The target is a ligand-binding SRPBCC domain-containing protein from Halobacteria, possibly just one domain of it.

Target sequence: MTDDDGSRESHTLRGAIDVTKLDAFRDAFVAIEPAASGAIDDRLDPRELRLTIPYGVAEAEKTIFTVRWTNVDDYNVHYSDTSERNLRWDIHPHDFPASPDERHFHPPPDASSTGTDVETSCLGDSPVDLVARAVHLLWRQALDEREMADINAGTNQS

Starting minibinder: RTIEEIEKEIAMARLILRLLEKALERQKKRPNTARNRFVRELLEKTYREVQEMLDEAQRELEEAKRRQ

The two are predicted to dock like this:
């Protein structure tokens, strides 16, 4: 079990999905990326927001962000594209020794949960609209660079 | 709000402003098409909004520290 240093299943979000937070994420993202369309699957029993964009990094023809956000402000944002790149930023309880706060980044291409691959997320425990704007800007940087190398590269933040 | 909560918002706002500055720098190098002007205007609007949020959070932080 290459990703089992005791932490893979600890990515389960605490609390219930908060549809108001999903709406806020969608609205903030679409405001600065009008080509994105967002759908929440079942507003009475919501599981996720799905943002779909009809283009992507380098050769990708479609990008999907899958967002889960709870009433206790645990979240994950999963990125996938048609070139089979996957990554994820999340806040949740962890047993990982790599990050003392609850912010984890699972790097591309497979959103690795192997303990030595997991990084501290550059996204924080912050208002949902700020997280959505940061996600968009990190992705737009990757669009311009045509690669994912800097997608968790807010490390210059002070 | 607690000092810690305010500081986390400030850190996120600073990250976003840094990303916006880089995006605007890249945008300056692009042709002056209608599409590129629209993108630049969105980035500039977002920059102003986040800068205002940062300024307010910094004032709130200073006030919270005085109440300690």
């Amino acid at each position: 079990m290459t990703d089992d240093d005791g932490s893979r299943e600890s990515h389960t979000l605490r609390g219930a999905i908060d549809v108001t937070k999903l709406d806020a994420f969608r609205d903030a993202f679409v405001a600065i990326e009008p080509a994105a369309s967002g759908a929440i699957d079942d507003r009475l029993d919501p599981r996720e927001l799905r943002l779909t964009i009809p283009y992507g990094v380098a050769e990708a023809e479609k990008t999907i962000f899958t967002v889960r956000w709870t009433n206790v402000d645990d979240y994950n944002v999963h990125y996938s594209d048609t070139s089979e790149r996957n990554l994820r930023w999340d806040i949740h309880p962890h047993d990982f020794p790599a990050s003392p706060d609850e912010r984890h980044f699972h790097p591309p291409p497979d959103a690795s949960s192997t303990g030595t691959d997991v990084e501290t997320s550059c996204l924080g425990d912050s208002p949902v609209d700020l997280v959505a704007r940061a996600v968009h800007l990190l992705w737009r940087q990757a669009l311009d660079e045509r690669e994912m190398a800097d997608i968790n590269a807010g490390t210059n933040q002070s | 709000r607690t000092i810690e909560e305010i500081e986390k918002e400030i850190a996120m706002a600073r990250l976003i402003l840094r990303l916006l500055e880089k995006a605007l720098e890249r945008q300056k190098k692009r042709p002056n098409t209608a599409r590129n002007r629209f993108v630049r205007e969105l980035l500039e609007k977002t920059y102003r909004e986040v800068q205002e949020m940062l300024d307010e959070a910094q004032r709130e932080l200073e006030e919270a520290k005085r109440r300690q």

All structures and outcomes here are computed predictions, untested by experiment.

The first variant is L19M. In the binder's first helix, L19 rests against the target's L137 and L138. Given this swap, the model would expect weaker binding. Methionine keeps both contacts and also reaches A134, but its flexible chain may suit this hydrophobic patch less well than compact leucine. The starting design is retained.

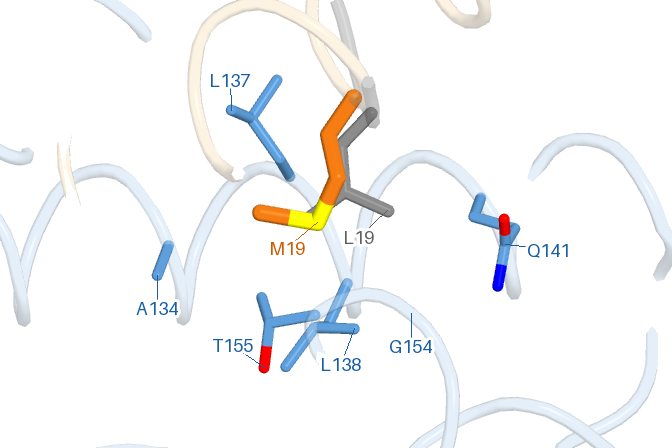
L19M beside the target's A134, L137 and L138, with the old side chain gray, the new one orange and target residues blue. Each close-up shows one of several predicted models, with close polar atoms joined by dashes; a bond that most other predictions lack is treated as absent in the text.

Next comes R18K + E49R. R18 grazes the target's G154 and Q157, while E49, in the second helix, forms a salt bridge with the target's R133. With both swaps, predicted binding is poorer. K18 only brushes Q157, and R49 turns to the target's D129 and L130. The binder shifts, separating its M12 from L130 and its I16 from A134. Charge reversal beside R133 is a plausible cause, though the two swaps cannot be disentangled.

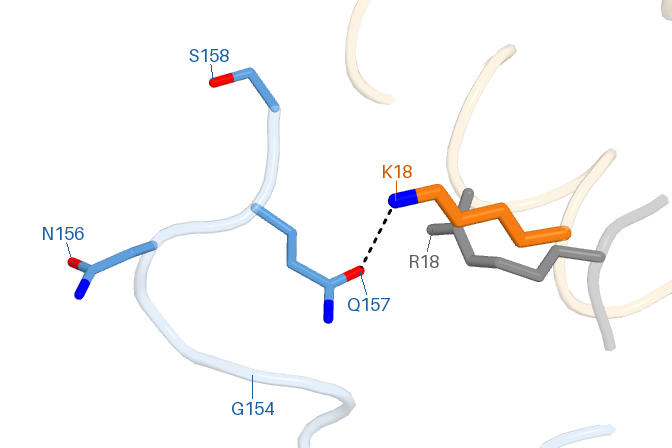
R18K with the target's G154, Q157 and S158.

L20M changes a first-helix leucine that leans on the target's L137. Predicted binding after this swap is reduced. Methionine touches the same residue, so the contacts do not explain the loss.

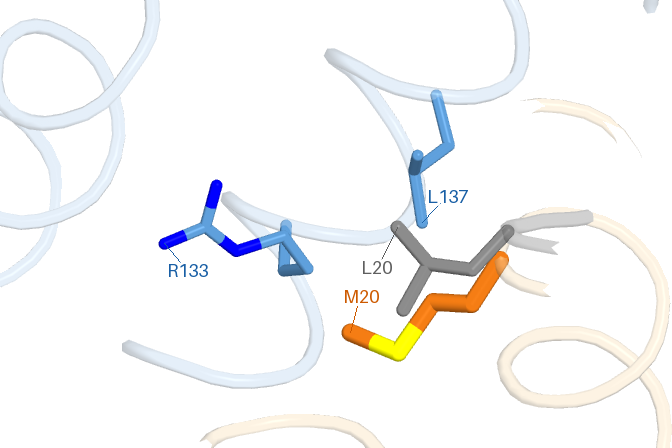
L20M with the target's R133 and L137.

K8Y replaces a lysine, early in the first helix, that forms a salt bridge with the target's D125. This variant is modelled as a looser binder than the best design so far. Tyrosine lies against the target's F96, P97, G124 and D125, and the binder's E5 also meets F96. The added contacts apparently cannot make up for the lost charge pair.

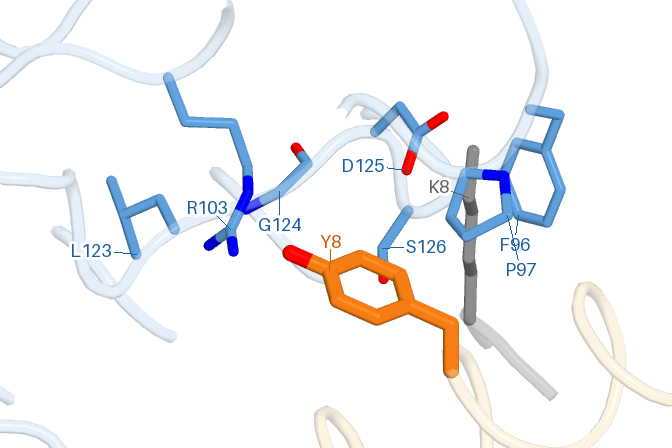
K8Y with the target's F96, P97, G124 and D125.

R18K + L19R alters both the arginine near the target's G154 and Q157 and the leucine on its L137 and L138. Given this pair, the model would expect greatly diminished binding. It cannot place the binder reliably, so no new contacts can be read. A charge forced onto a hydrophobic patch is the likely problem, although R18K may contribute.

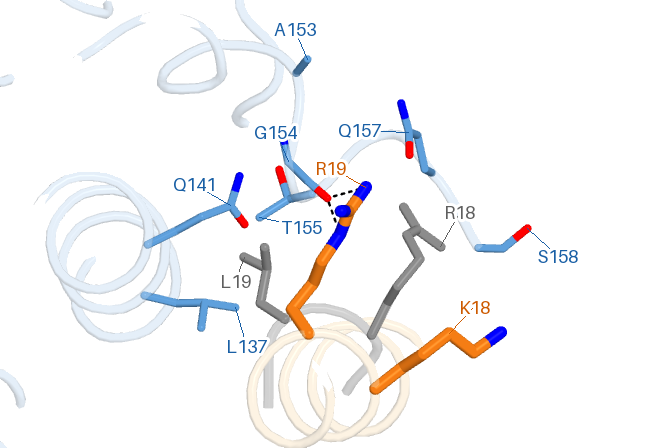
R18K + L19R with the target's L137, Q141, G154 and Q157.

M53R changes a second-helix methionine that touches the target's L130. If this swap is made, binding is predicted to be better. Arginine stays against L130 and adds a salt bridge to the target's D129, while the binder's M12 loses touch with S126. Its long stem and charged tip seem to suit a leucine and an aspartate lying side by side. This becomes the best design so far, and M53R is carried forward.

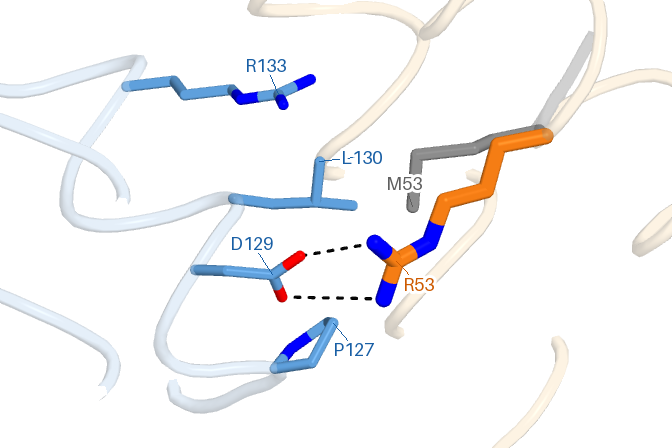
M53R with the target's D129, L130 and R133.

R53W exchanges that arginine, with its hold on the target's D129 and L130, for tryptophan. Predicted binding falls sharply. The ring covers the target's P127, D129 and L130, and the binder's M12 regains S126, but the salt bridge is gone. Here charge appears to be worth more than bulk, and R53 stays.

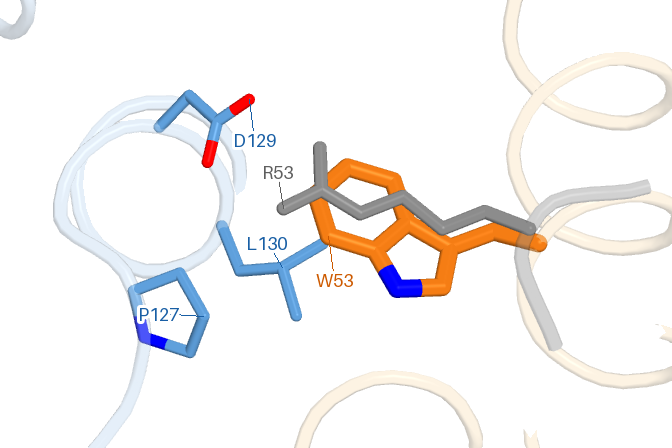
R53W with the target's P127, D129 and L130.

I16Q replaces the first-helix isoleucine seated on the target's L130 and A134. The result is modelled as a far looser binder than the best design so far. Glutamine hydrogen-bonds to the target's R133 and L130 backbone and touches A134 and L137. Other contacts rearrange, and the binder's E49 loses its salt bridge to R133. A longer, polar side chain probably disturbs this largely hydrophobic site more than its hydrogen bonds can repay.

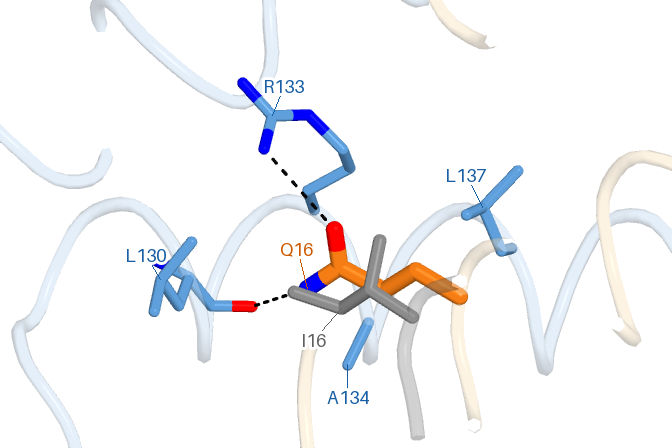
I16Q with the target's L130, R133, A134 and L137.

L19H + R26H changes two first-helix residues. L19 now touches the target's A134, L137 and L138, and R26 lies along Q141 and forms a salt bridge with D144. Given these swaps, the model would expect weaker binding. H19 keeps L138 and hydrogen-bonds to the target's Q141 and A153 backbone, but leaves A134 and L137. H26 merely touches D144. Lost hydrophobic contact would fit the other results at position 19, though either swap could be responsible.

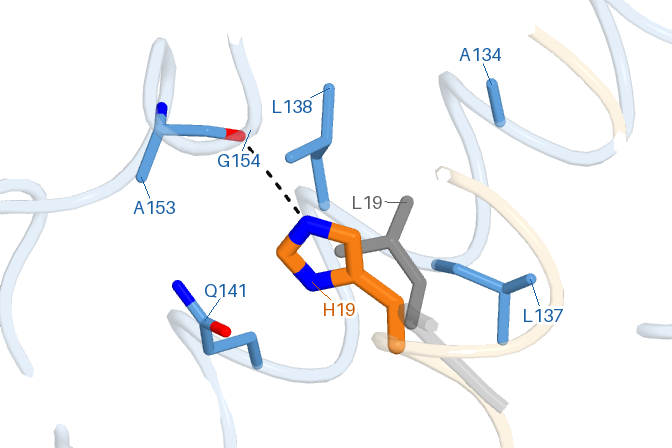
L19H with the target's L137, L138, Q141 and A153.

R30N, in the binder's loop, replaces another arginine paired with the target's D144. If it is made, predicted binding is comparable. Asparagine makes no lasting contact with the target, which suggests that this salt bridge is dispensable, perhaps because the binder's R26 also pairs with D144. The swap is not kept.

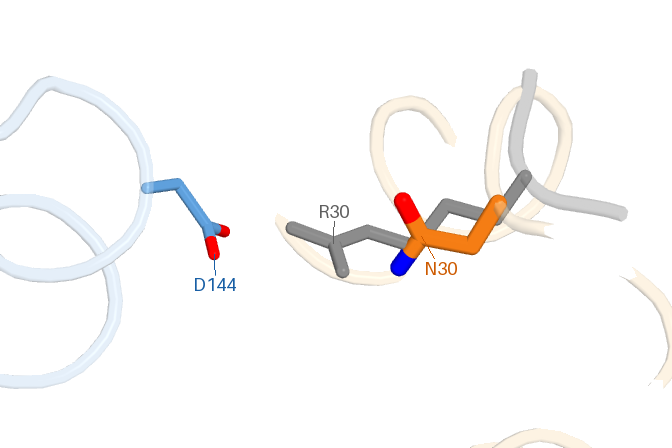
R30N with the target's D144.

L20I returns to the leucine beside the target's L137. Predicted binding is essentially unchanged. Isoleucine preserves the contact, and together with L20M this hints at a preference for branched hydrophobic side chains. L20 stays.

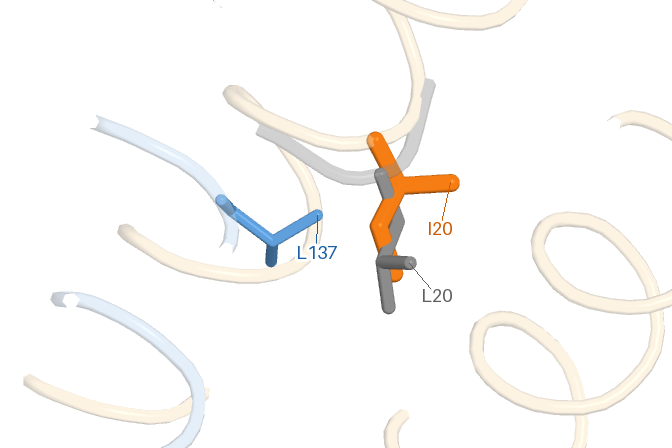
L20I with the target's L137.

M12T + R53Y alters both helices. M12 nestles among the target's L123, G124, L130 and V131, while R53 engages D129 and L130. This variant is expected to bind far more loosely than the best design so far. T12 only skims the target loop around L123, and Y53 touches P127 and L130 without a salt bridge. Despite new contacts elsewhere, the binder's K8 also loses D125. Both swaps plausibly hurt, one by leaving hydrophobic space unfilled and the other by removing a charge.

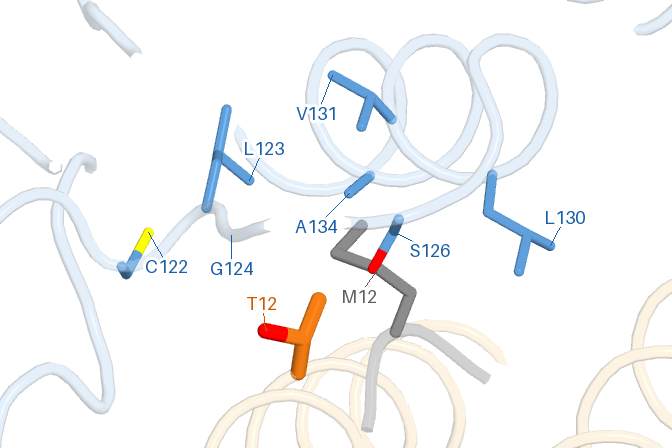
M12T with the target's L123, G124, L130 and V131.

K8R + E9G changes first-helix neighbours that meet the target's D125 and P127, respectively. Given the pair, the model would expect much weaker binding. R8 preserves the salt bridge, whereas G9 has no stable contact. Glycine also tends to destabilize helices, making it the likelier cause, though neither swap is tested alone.

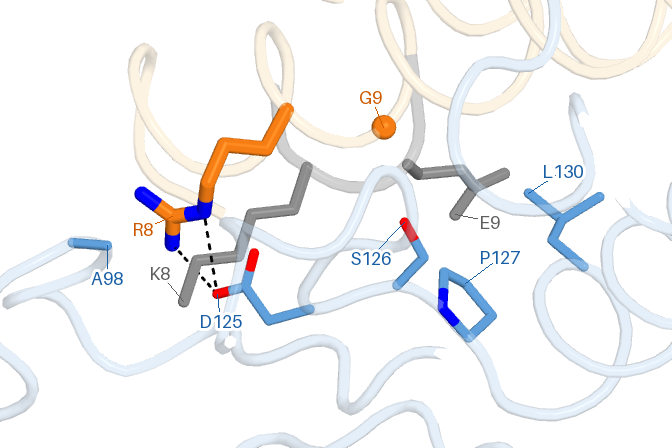
K8R + E9G with the target's D125, S126 and P127.

E9F puts an aromatic ring in place of the glutamate touching the target's P127. With this swap, predicted binding is far poorer. Phenylalanine keeps P127 and adds L130, and the binder's M12 gains S126. These contacts offer no clear reason for the drop.

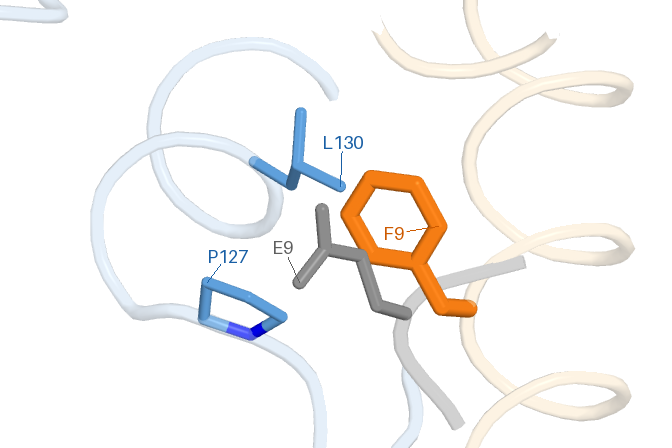
E9F with the target's P127 and L130.

M12Y replaces the methionine lodged among the target's L123, G124, L130 and V131. Predicted binding is greatly reduced. Tyrosine retains all four and adds S126 and A134, so lost contact is not the explanation. A rigid, polar-tipped ring may fit this site less comfortably than a pliable methionine.

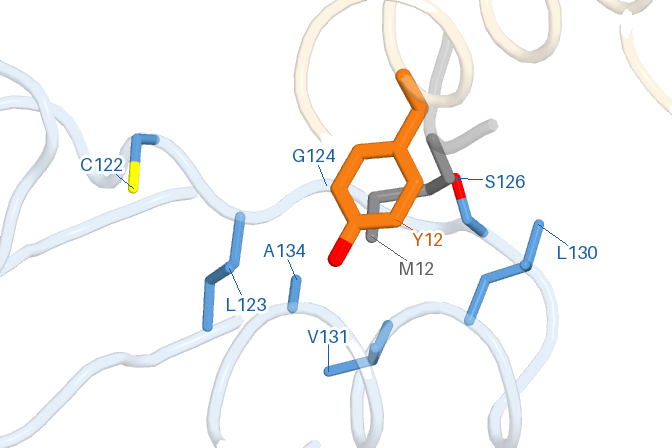
M12Y with the target's L123, S126, L130, V131 and A134.

K8Y is now tried in the design carrying M53R, where K8 still pairs with the target's D125. It is modelled as a far looser binder than the best design so far. This time tyrosine only grazes the target's R103 and S126, and among other shifts the binder's M12 loses G124 and V131. The ring settles differently in the two backgrounds, but both lack the salt bridge, the likely common cause.

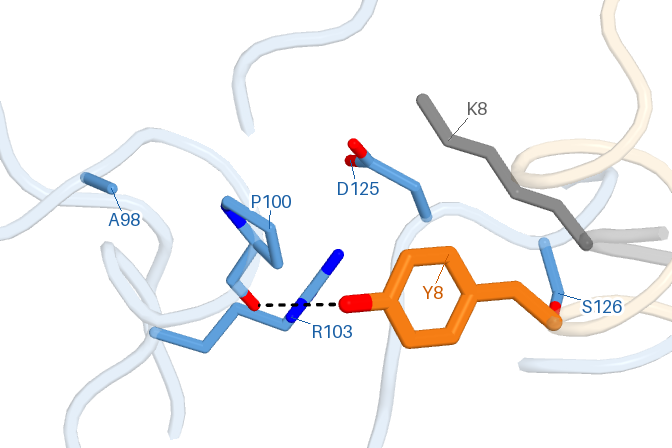
K8Y with the target's R103, D125 and S126.

R30K + L43F changes the loop arginine paired with the target's D144 and a second-helix leucine that scarcely reaches its I32 and L137. Given both swaps, the model would expect improved binding. K30 keeps the salt bridge, and F43 rests against the target's H136 and R140, although the binder's R35 now sits near the like charge of R140. The ring may bridge a gap that leucine left open, but the gain can be credited only to the pair. Both swaps join the best design so far.

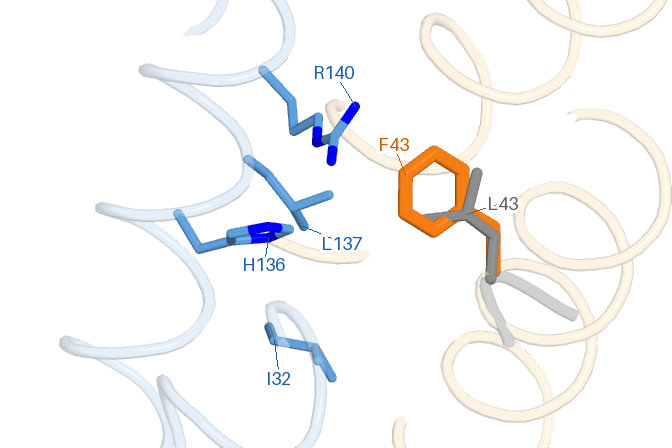
L43F with the target's I32, H136, L137 and R140.

I16V shortens the side chain on the target's L130 and A134 by one carbon. If it is made, predicted binding is better. Valine keeps both contacts and adds R133. The binder's M12, L42 and F43 gain the target's P127, P34 and I32, respectively, and the binder's R35 no longer crowds R140. A smaller side chain that remains nonpolar, unlike glutamine, may let the helices settle more snugly. I16V is carried forward.

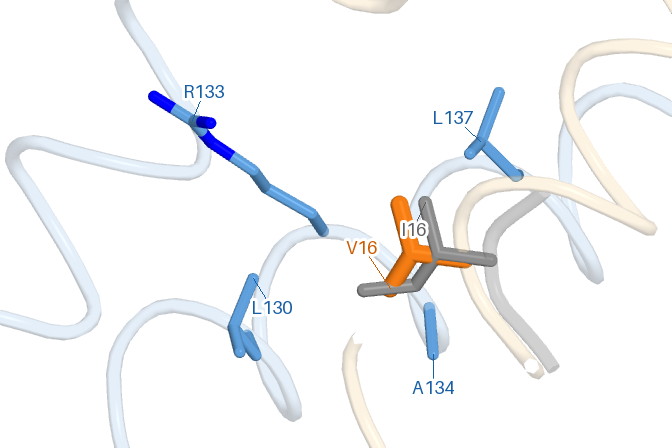
I16V with the target's L130, R133 and A134.

R26M replaces the arginine that touches the target's Q141 and pairs with D144. Predicted binding is about the same. Methionine touches only D144 and forms no salt bridge, so this charge seems optional, perhaps because the binder's K30 supplies another. R26 is retained.

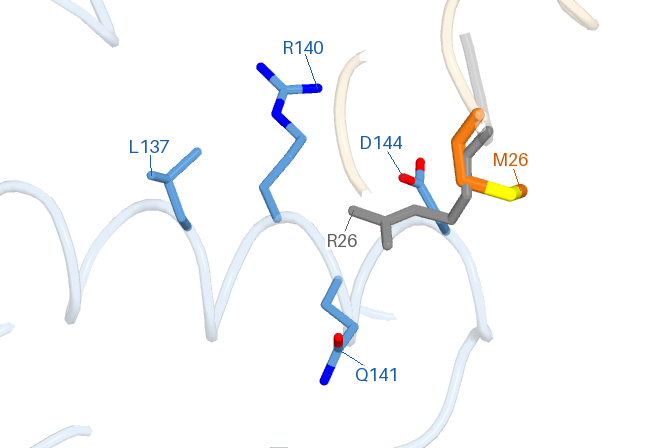
R26M with the target's Q141 and D144.

The best design overall carries I16V + R30K + L43F + M53R. Its interface is modelled with confidence, and it is predicted to bind far better than the starting design.

Final sequence: RTIEEIEKEIAMARLVLRLLEKALERQKKKPNTARNRFVRELFEKTYREVQERLDEAQRELEEAKRRQ

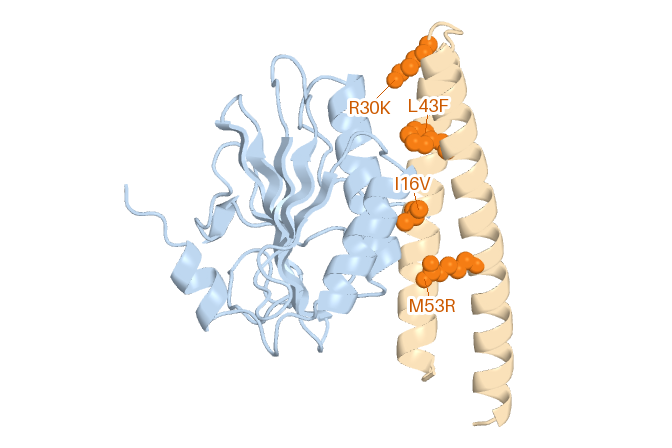
The final complex, with the target pale blue, the binder pale orange and side chains that differ from the start as orange spheres.

Against this target, the predictions favor a closely fitted hydrophobic strip on the binder's first helix. That means flexible methionine at 12 for the target's L123, L130 and V131, small valine at 16 for L130 and A134, leucine at 19 for L137 and L138, and leucine or isoleucine at 20 for L137. On the second helix, the binder's F38 and L42 cover the target's P34, and phenylalanine at 43, tested only alongside R30K, meets the target's I32, H136 and R140.

Around this core, the predictions favor complementary charges: lysine at 8 for the target's D125, arginine at 53 for D129 and, less certainly, glutamate at 49 for R133. Glutamate is also the best of the residues tried at 9. The salt bridges from positions 26 and 30 to the target's D144 each appear expendable while the other remains. The predictions argue against polar or charged side chains at 16 and 19, methionine at 19 and 20, and aromatic rings at 8, 9, 12 and 53, even where these touch more of the target.